Scientist: The target is a pentapeptide repeat-containing protein from Aurantimonadaceae.

Target sequence: MNFNVRPLAEARPPHEFDFEGAVLRTLDFTGINFTSANLKRTDARKTIFARVNFRNADLTGADLRGADLTGARNLTIEQLQSAVIDETTRLPDYIDRSKLTLAAAG

Starting binder sequence: SDLVVVMRTMIEQGYIEDARMVLKRYVREYGATEETREKLLEVREDVKGMDNVSEEDKQKALDFTQELLDAL

Computed backbone of the complex, before any changes:
């Protein structure tokens, strides 16, 4: 069992991706670490976030309609409820769609 | 998309391989077009102007953008 799940690389300054308001549509971020990223009010429609780590990321107002979040890690119901999602948003298996305001209608 | 903004953010924070993968995927998606070439050149000029990255990281970014340009 690995007690350190991150490769040991020289640490970069504690900068979190600041994409607030950015247009991310259709970009492919598969497997990238978005820990503590600022994704507030991003246009992330149809963006590929497969297997992305969302620990502590701020998704407030992010438009995730059509986004692919399959296999995303550390994603919470609170983060998703703060964002814009619909039936086309693909979610990781551990997210219970019935607990989401928009997904409960589907 | 704000590809140039995304590339700048990732490169300035030292995530060179992540930036390379995102840019490579962009080129694959949009193909060998004049628009793709222009976008790659725009990213490359932005990298040249960065003053808050190590020379090693800057050179890595210049190398991978050139590699993608050469492959068009």
């Amino acid at each position: 069992m690995n007690f350190n799940v991150r490769p040991l690389a020289e640490a970069r300054p504690p900068h979190e991706f600041d994409f607030e308001g950015a247009v991310l549509r259709t970009l492919d971020f598969t497997g990238i670490n978005f820990t503590s990223a600022n994704l507030k009010r991003t246009d992330a429609r149809k963006t590929i976030f497969a297997r992305v780590n969302f620990r502590n990321a701020d998704l407030t107002g992010a438009d995730l309609r059509g986004a692919d979040l399959t296999g995303a890690r550390n994603l919470t119901i609170e983060q998703l409820q703060s964002a814009v999602i619909d039936e086309t948003t693909r979610l990781p298996d551990y997210i219970d769609r019935s607990k989401l305001t928009l997904a409960a209608a589907g | 998309s704000d590809l140039v903004v995304v590339m700048r953010t990732m490169i300035e924070q030292g995530y060179i391989e992540d930036a390379r993968m995102v840019l490579k995927r962009y080129v694959r998606e949009y193909g060998a077009t004049e628009e793709t070439r222009e976008k790659l050149l725009e990213v490359r000029e932005d990298v040249k102007g960065m003053d808050n990255v190590s020379e090693e990281d800057k050179q890595k970014a210049l190398d991978f953008t050139q590699e993608l340009l050469d492959a068009l």

All structures and outcomes here are computed rather than measured, with each verdict on binding resting on how a predicted interface scores.

The first candidate is M10L. In the binder's first helix, M10 lies against the target's F17, F29 and I32. What does leucine do?

Colleague: It is inferior by the score. L10 keeps only F17, although binder Y15 gains a hydrogen bond to the backbone of target H15. The shorter, branched side chain probably lacks methionine's reach.

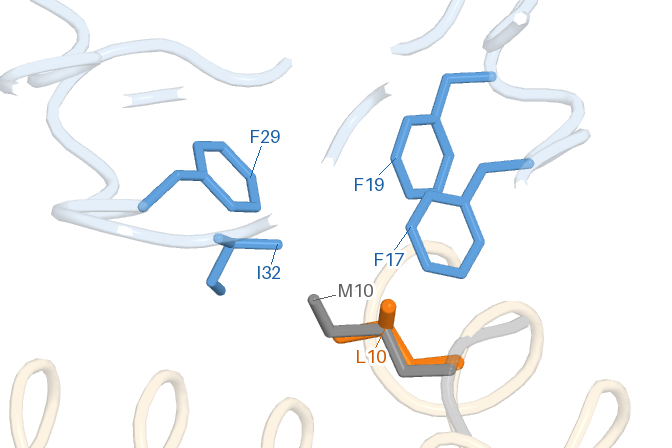
M10L near target F17, F19, F29 and I32, with the old side chain gray, the new one orange and target residues blue. These views use one predicted model apiece and draw its polar contacts as dashes; a bond that most other predictions lack is treated as absent in the text.

Scientist: What about M10Y, putting an aromatic ring against those same three residues?

Colleague: The modelled interaction gets weaker. The binder adopts another pose, with Y10 against target F19, L24 and L27 and hydrogen-bonded to the V23 backbone. The rigid ring may not fit where the flexible methionine does.

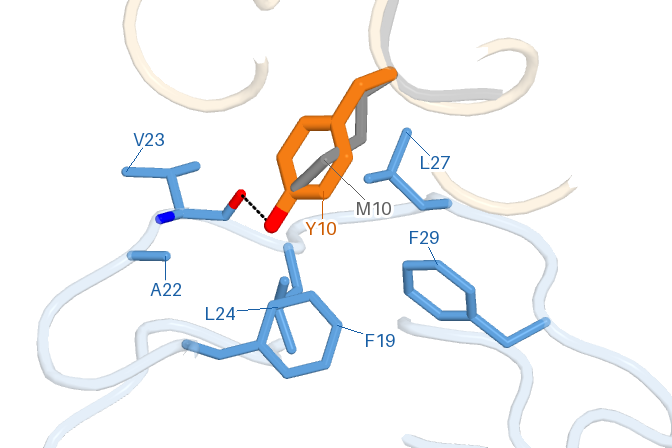
M10Y near target F19, V23, L24 and L27, with the old binder laid onto the new pose.

Scientist: In the binder's second helix, R25 rests on target D28, forms a salt bridge with it, and hydrogen-bonds to the backbones of D28 and T30. How does R25W fare?

Colleague: The modelled interface deteriorates sharply, and no reliable placement emerges. Tryptophan is bulky and uncharged, so it presumably cannot replace that polar network.

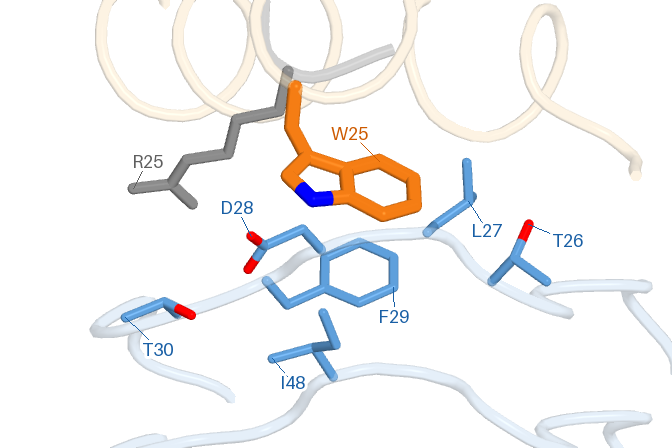
R25W near target T26, L27, D28, F29 and T30.

Scientist: And R25L, a smaller nonpolar side chain facing target D28 and T30?

Colleague: That candidate is inferior by the score. L25 touches D28, but the salt bridge and hydrogen bonds are gone, which is the likely cost. Other contacts rearrange, with binder M10 trading target I32 for F19.

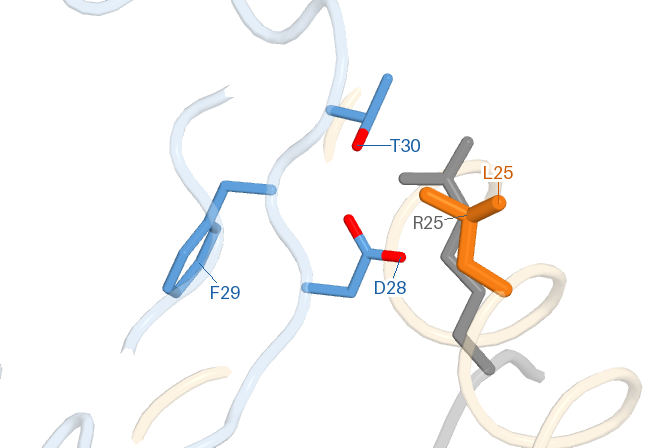
R25L near target D28, F29 and T30.

Scientist: Binder D18, also in the second helix, sits against target I32. What happens with D18F?

Colleague: The candidate is far inferior by the score, with no trustworthy pose. A nonpolar neighbor might seem to invite phenylalanine, but there may be too little room for the ring.

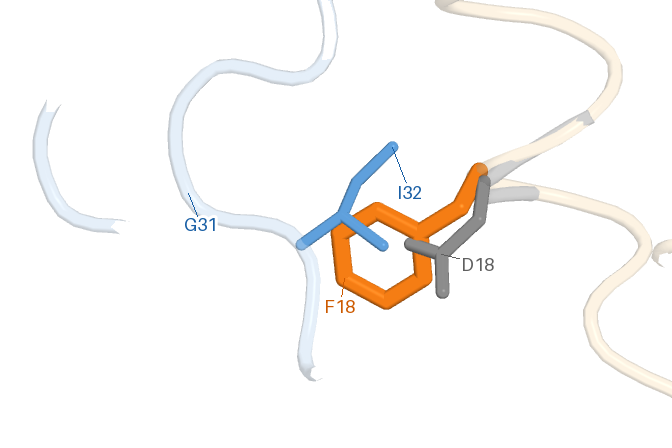
D18F near target G31 and I32, with the variant laid onto the earlier design's pose.

Scientist: R25N offers a polar group in place of the arginine that bonds to target D28 and T30. What is the result?

Colleague: The modelled interaction weakens. N25 touches and hydrogen-bonds to D28, but the salt bridge and backbone bonds disappear, as does binder Q13's bond to the target E16 backbone. All three replacements suggest that this site needs arginine's combination of length and positive charge.

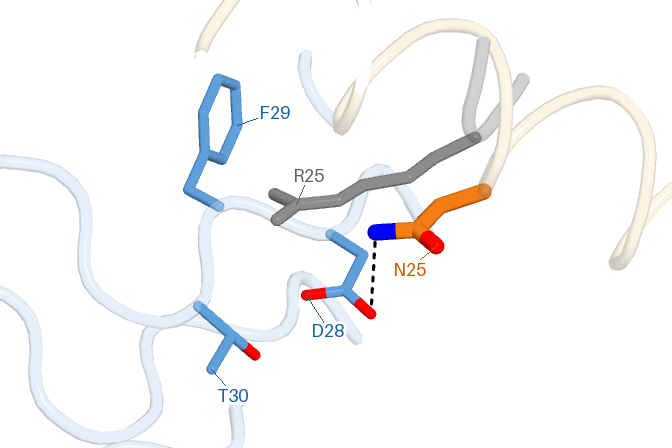
R25N near target D28, F29 and T30.

Scientist: In the binder's opening loop, D2 hydrogen-bonds to the backbone of target V23, partly through its own backbone. What about D2N?

Colleague: The modelled interface deteriorates greatly. The binder docks differently, with N2 against target F17 and hydrogen-bonded to E16 and the N33 backbone. Since the two side chains are similar in shape, the carboxylate may help hold the original arrangement.

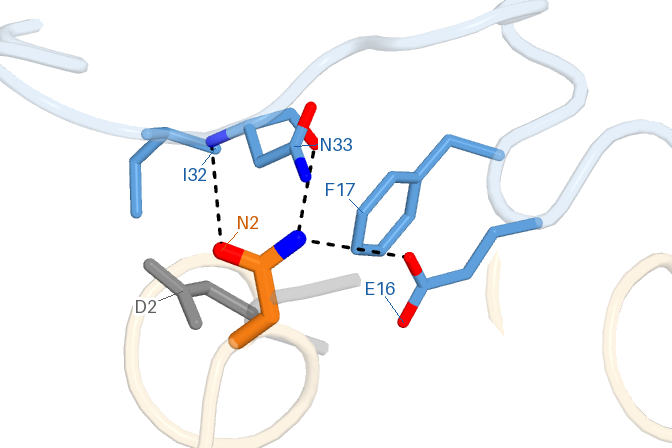
D2N near target E16, F17, I32 and N33, with the old binder laid onto the new pose.

Scientist: Binder T9, in the first helix, touches target F17 and F19. How does T9F do?

Colleague: By the score it is much inferior, and the binder's position becomes uncertain. Another ring probably crowds a space that threonine already fills.

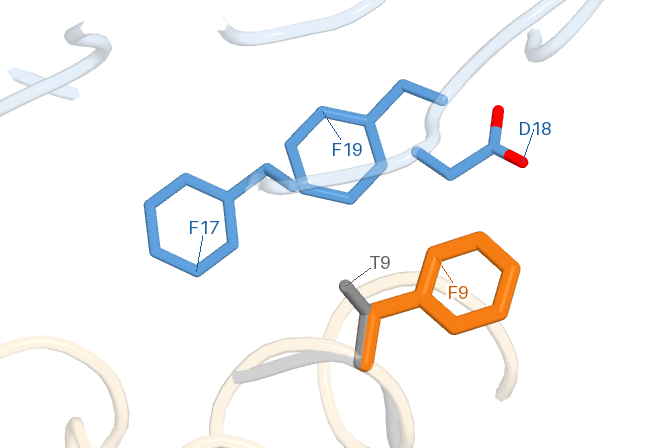
T9F near target F17, D18 and F19, with the variant laid onto the earlier design's pose.

Scientist: At the binder's tip, S1 contacts target L27. What does S1Y do?

Colleague: The modelled interaction gets much weaker, and no dependable pose is found. Tyrosine may be too large or the wrong shape for this spot.

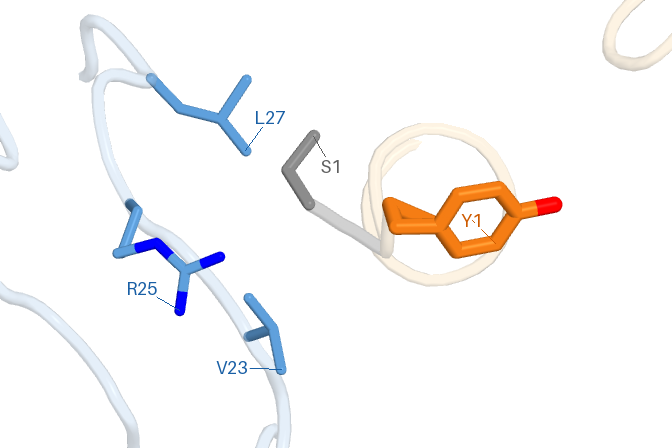
S1Y near target V23, R25 and L27.

Scientist: And S1I, against that same target leucine?

Colleague: This one is superior by the score and becomes the reference. I1 still touches L27, and a branched aliphatic side chain likely complements leucine better than a small hydroxyl or a broad ring does.

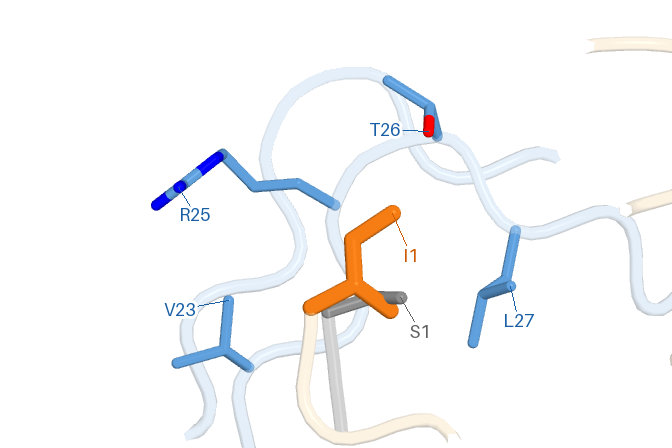
S1I near target V23, R25, T26 and L27.

Scientist: In that reference, Q13 in the binder's first helix only grazes target E16, F17 and D18. What comes of Q13A?

Colleague: The modelled interface improves, so S1I/Q13A is now the reference. A13 rests on F17, and binder T9 gains contact with target D18. Trimming a long, poorly engaged side chain may let the helix settle closer.

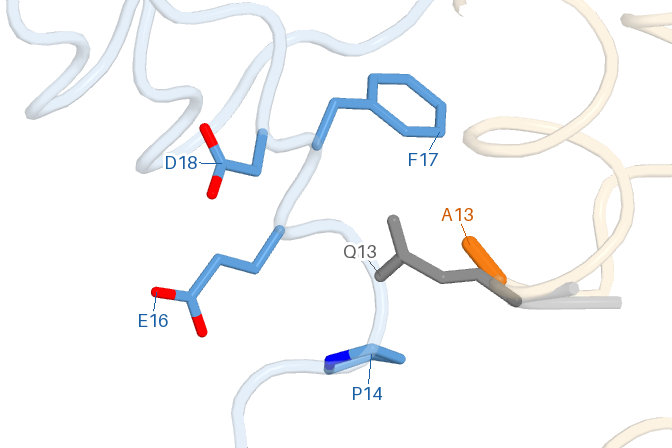
Q13A near target P14, E16, F17 and D18.

Scientist: Binder T9 now touches target F17, D18 and F19. How does T9F fare in this setting?

Colleague: It is far inferior by the score. The pose shifts, and F9 keeps D18 and F19 but loses F17. Crowding is again a plausible explanation.

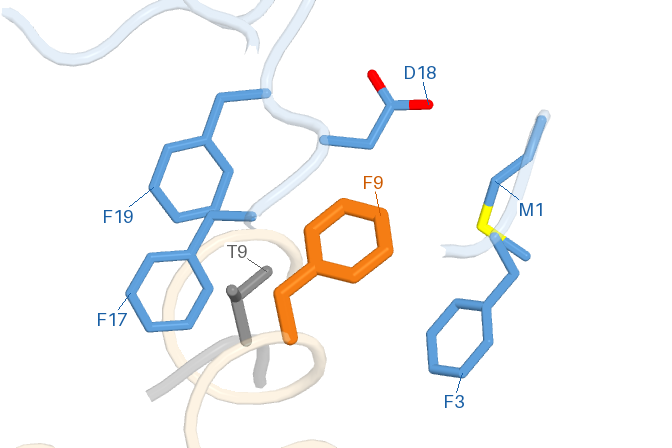
T9F near target M1, F3, F17, D18 and F19.

Scientist: T9V keeps roughly threonine's shape against those three residues but removes the hydroxyl. What follows?

Colleague: The modelled interaction weakens considerably. Yet V9 touches the same three target residues, so the contacts do not explain the drop.

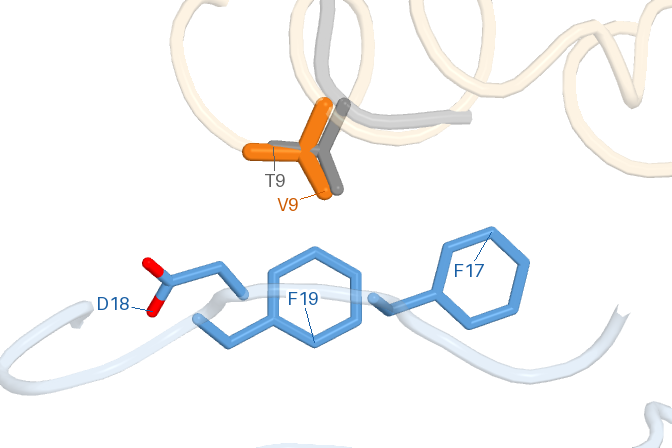
T9V near target F17, D18 and F19.

Scientist: Binder M10 lies against target F17 and I32 in this reference. What about M10Q?

Colleague: The modelled interface deteriorates badly, leaving no convincing pose. Glutamine has similar length, but its polar amide probably suits this hydrophobic patch poorly.

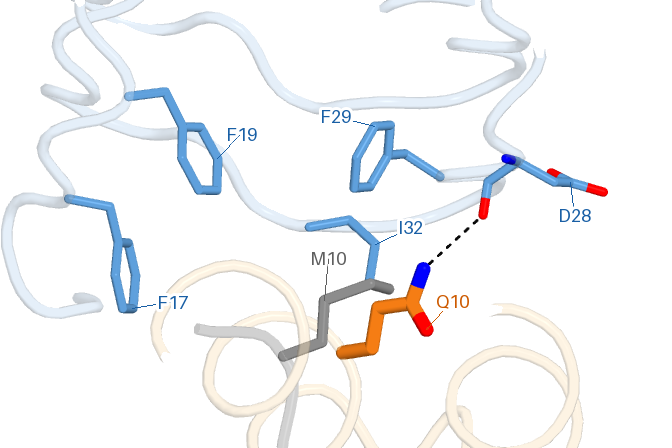
M10Q near target F17, F19, F29 and I32.

Scientist: In the loop after the binder's first helix, Y15 touches target P14, H15 and F17. It hydrogen-bonds to the backbones of P14 and H15, and to the histidine side chain. How does Y15E do?

Colleague: The modelled interaction gets stronger, making S1I/Q13A/Y15E the reference. E15 still touches H15 and F17 and hydrogen-bonds to H15, while giving up P14 and the backbone bonds. A carboxylate may be a better partner for the histidine, though the contacts alone do not establish that.

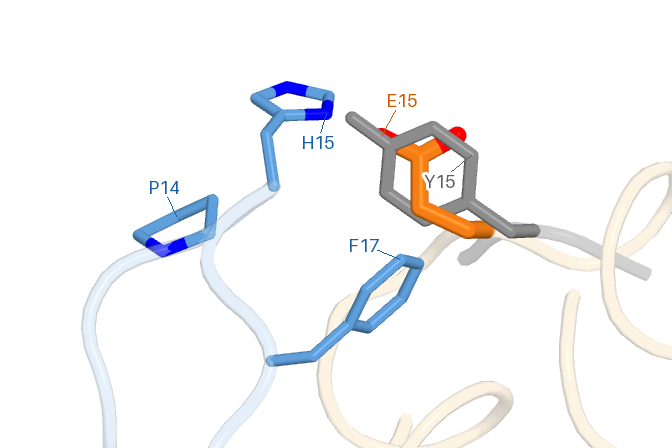
Y15E near target P14, H15 and F17.

Scientist: With E15 in place, binder T9 still touches target F17, D18 and F19. What does T9V do here?

Colleague: The score is about the same, so threonine stays. V9 keeps all three contacts. The earlier penalty seems to depend on the surrounding sequence, so the hydroxyl cannot be called essential.

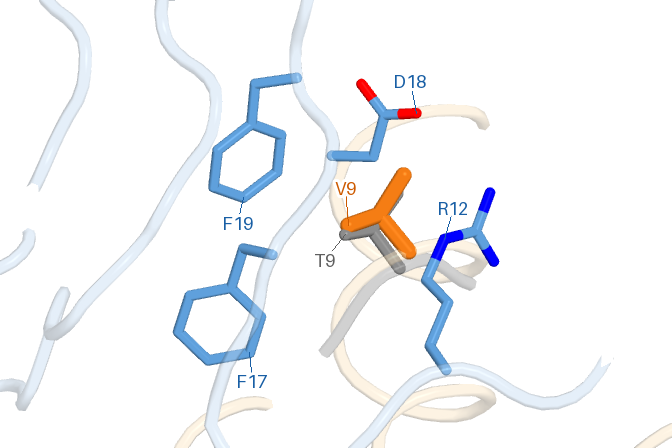
T9V near target R12, F17, D18 and F19.

Scientist: And M10L on this reference, where the methionine reaches target F17, F19 and I32?

Colleague: The modelled interface holds roughly level, and methionine is retained. L10 touches only F17, and binder T9 loses target D18. Leucine again reaches less of the patch, but the rest of this interface may make up for it.

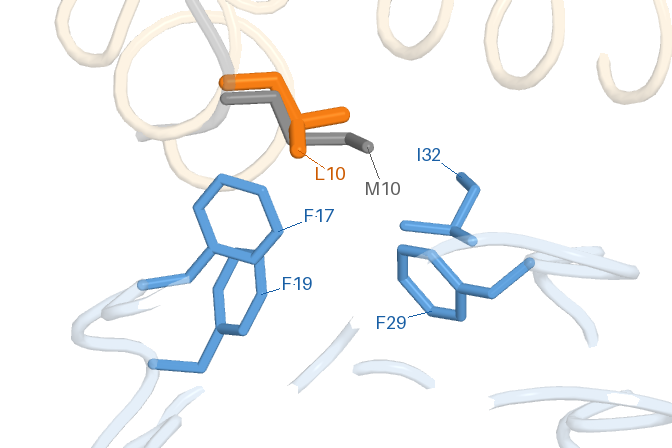
M10L near target F17, F19, F29 and I32.

Scientist: Y26, in the binder's second helix, just brushes target L27. What happens with Y26P?

Colleague: The modelled interaction becomes far weaker. P26 rests on L27, but neighboring binder R25 loses its salt bridge, backbone hydrogen bond and packing with target D28. Proline likely distorts the helix and displaces the arginine.

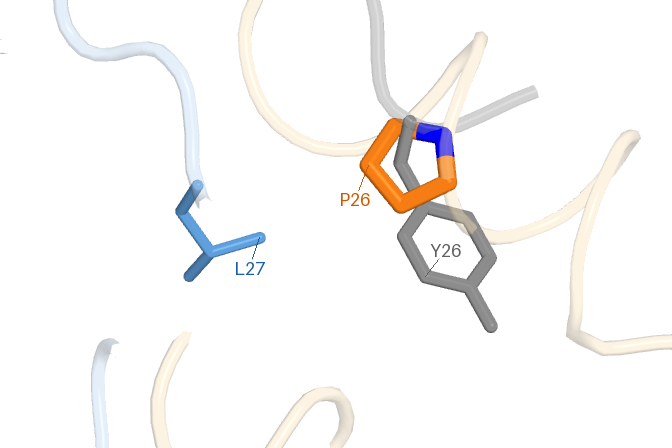
Y26P near target L27.

Scientist: Which design comes out best overall?

Colleague: S1I/Q13A/Y15E, which is far superior to the start by the score and has a confidently predicted interface.

Final binder sequence: IDLVVVMRTMIEAGEIEDARMVLKRYVREYGATEETREKLLEVREDVKGMDNVSEEDKQKALDFTQELLDAL

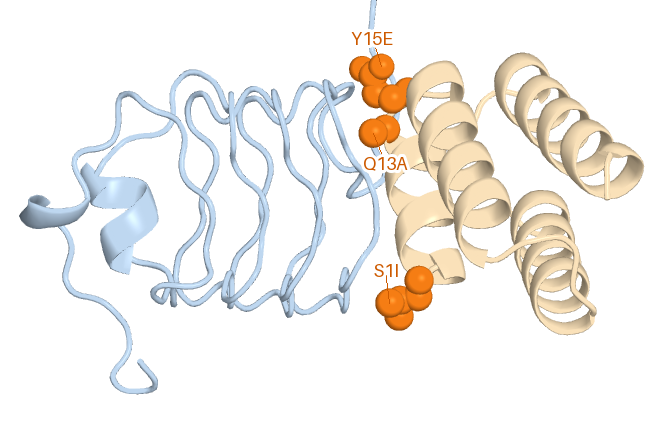
The whole final complex, with the target pale blue, the binder pale orange and the side chains that differ from the start as orange spheres.

Scientist: So what does this target want from a binder?

Colleague: The predictions favor modestly sized side chains covering the hydrophobic loop residues F17, F19, L27, F29 and I32 of the target. On the binder, that means isoleucine at 1, threonine or in some settings valine at 9, and alanine at 13. Flexible, nonpolar methionine suits position 10, with leucine tolerated in the final design. Binder V6 and V22 also cover this patch, though neither is varied here.

Around the patch, the predictions favor specific polar partners: binder D2 at the target V23 backbone, binder E15 at target H15, and binder R25 at target D28 and T30. The final model also pairs binder E12 with target R12 and binder Y30 with target T26, both untested by substitution.

They disfavor the aromatic replacements tried at binder positions 1, 9, 10, 18 and 25, an amide at 2 or 10, loss of the arginine at 25, and proline beside it in the helix.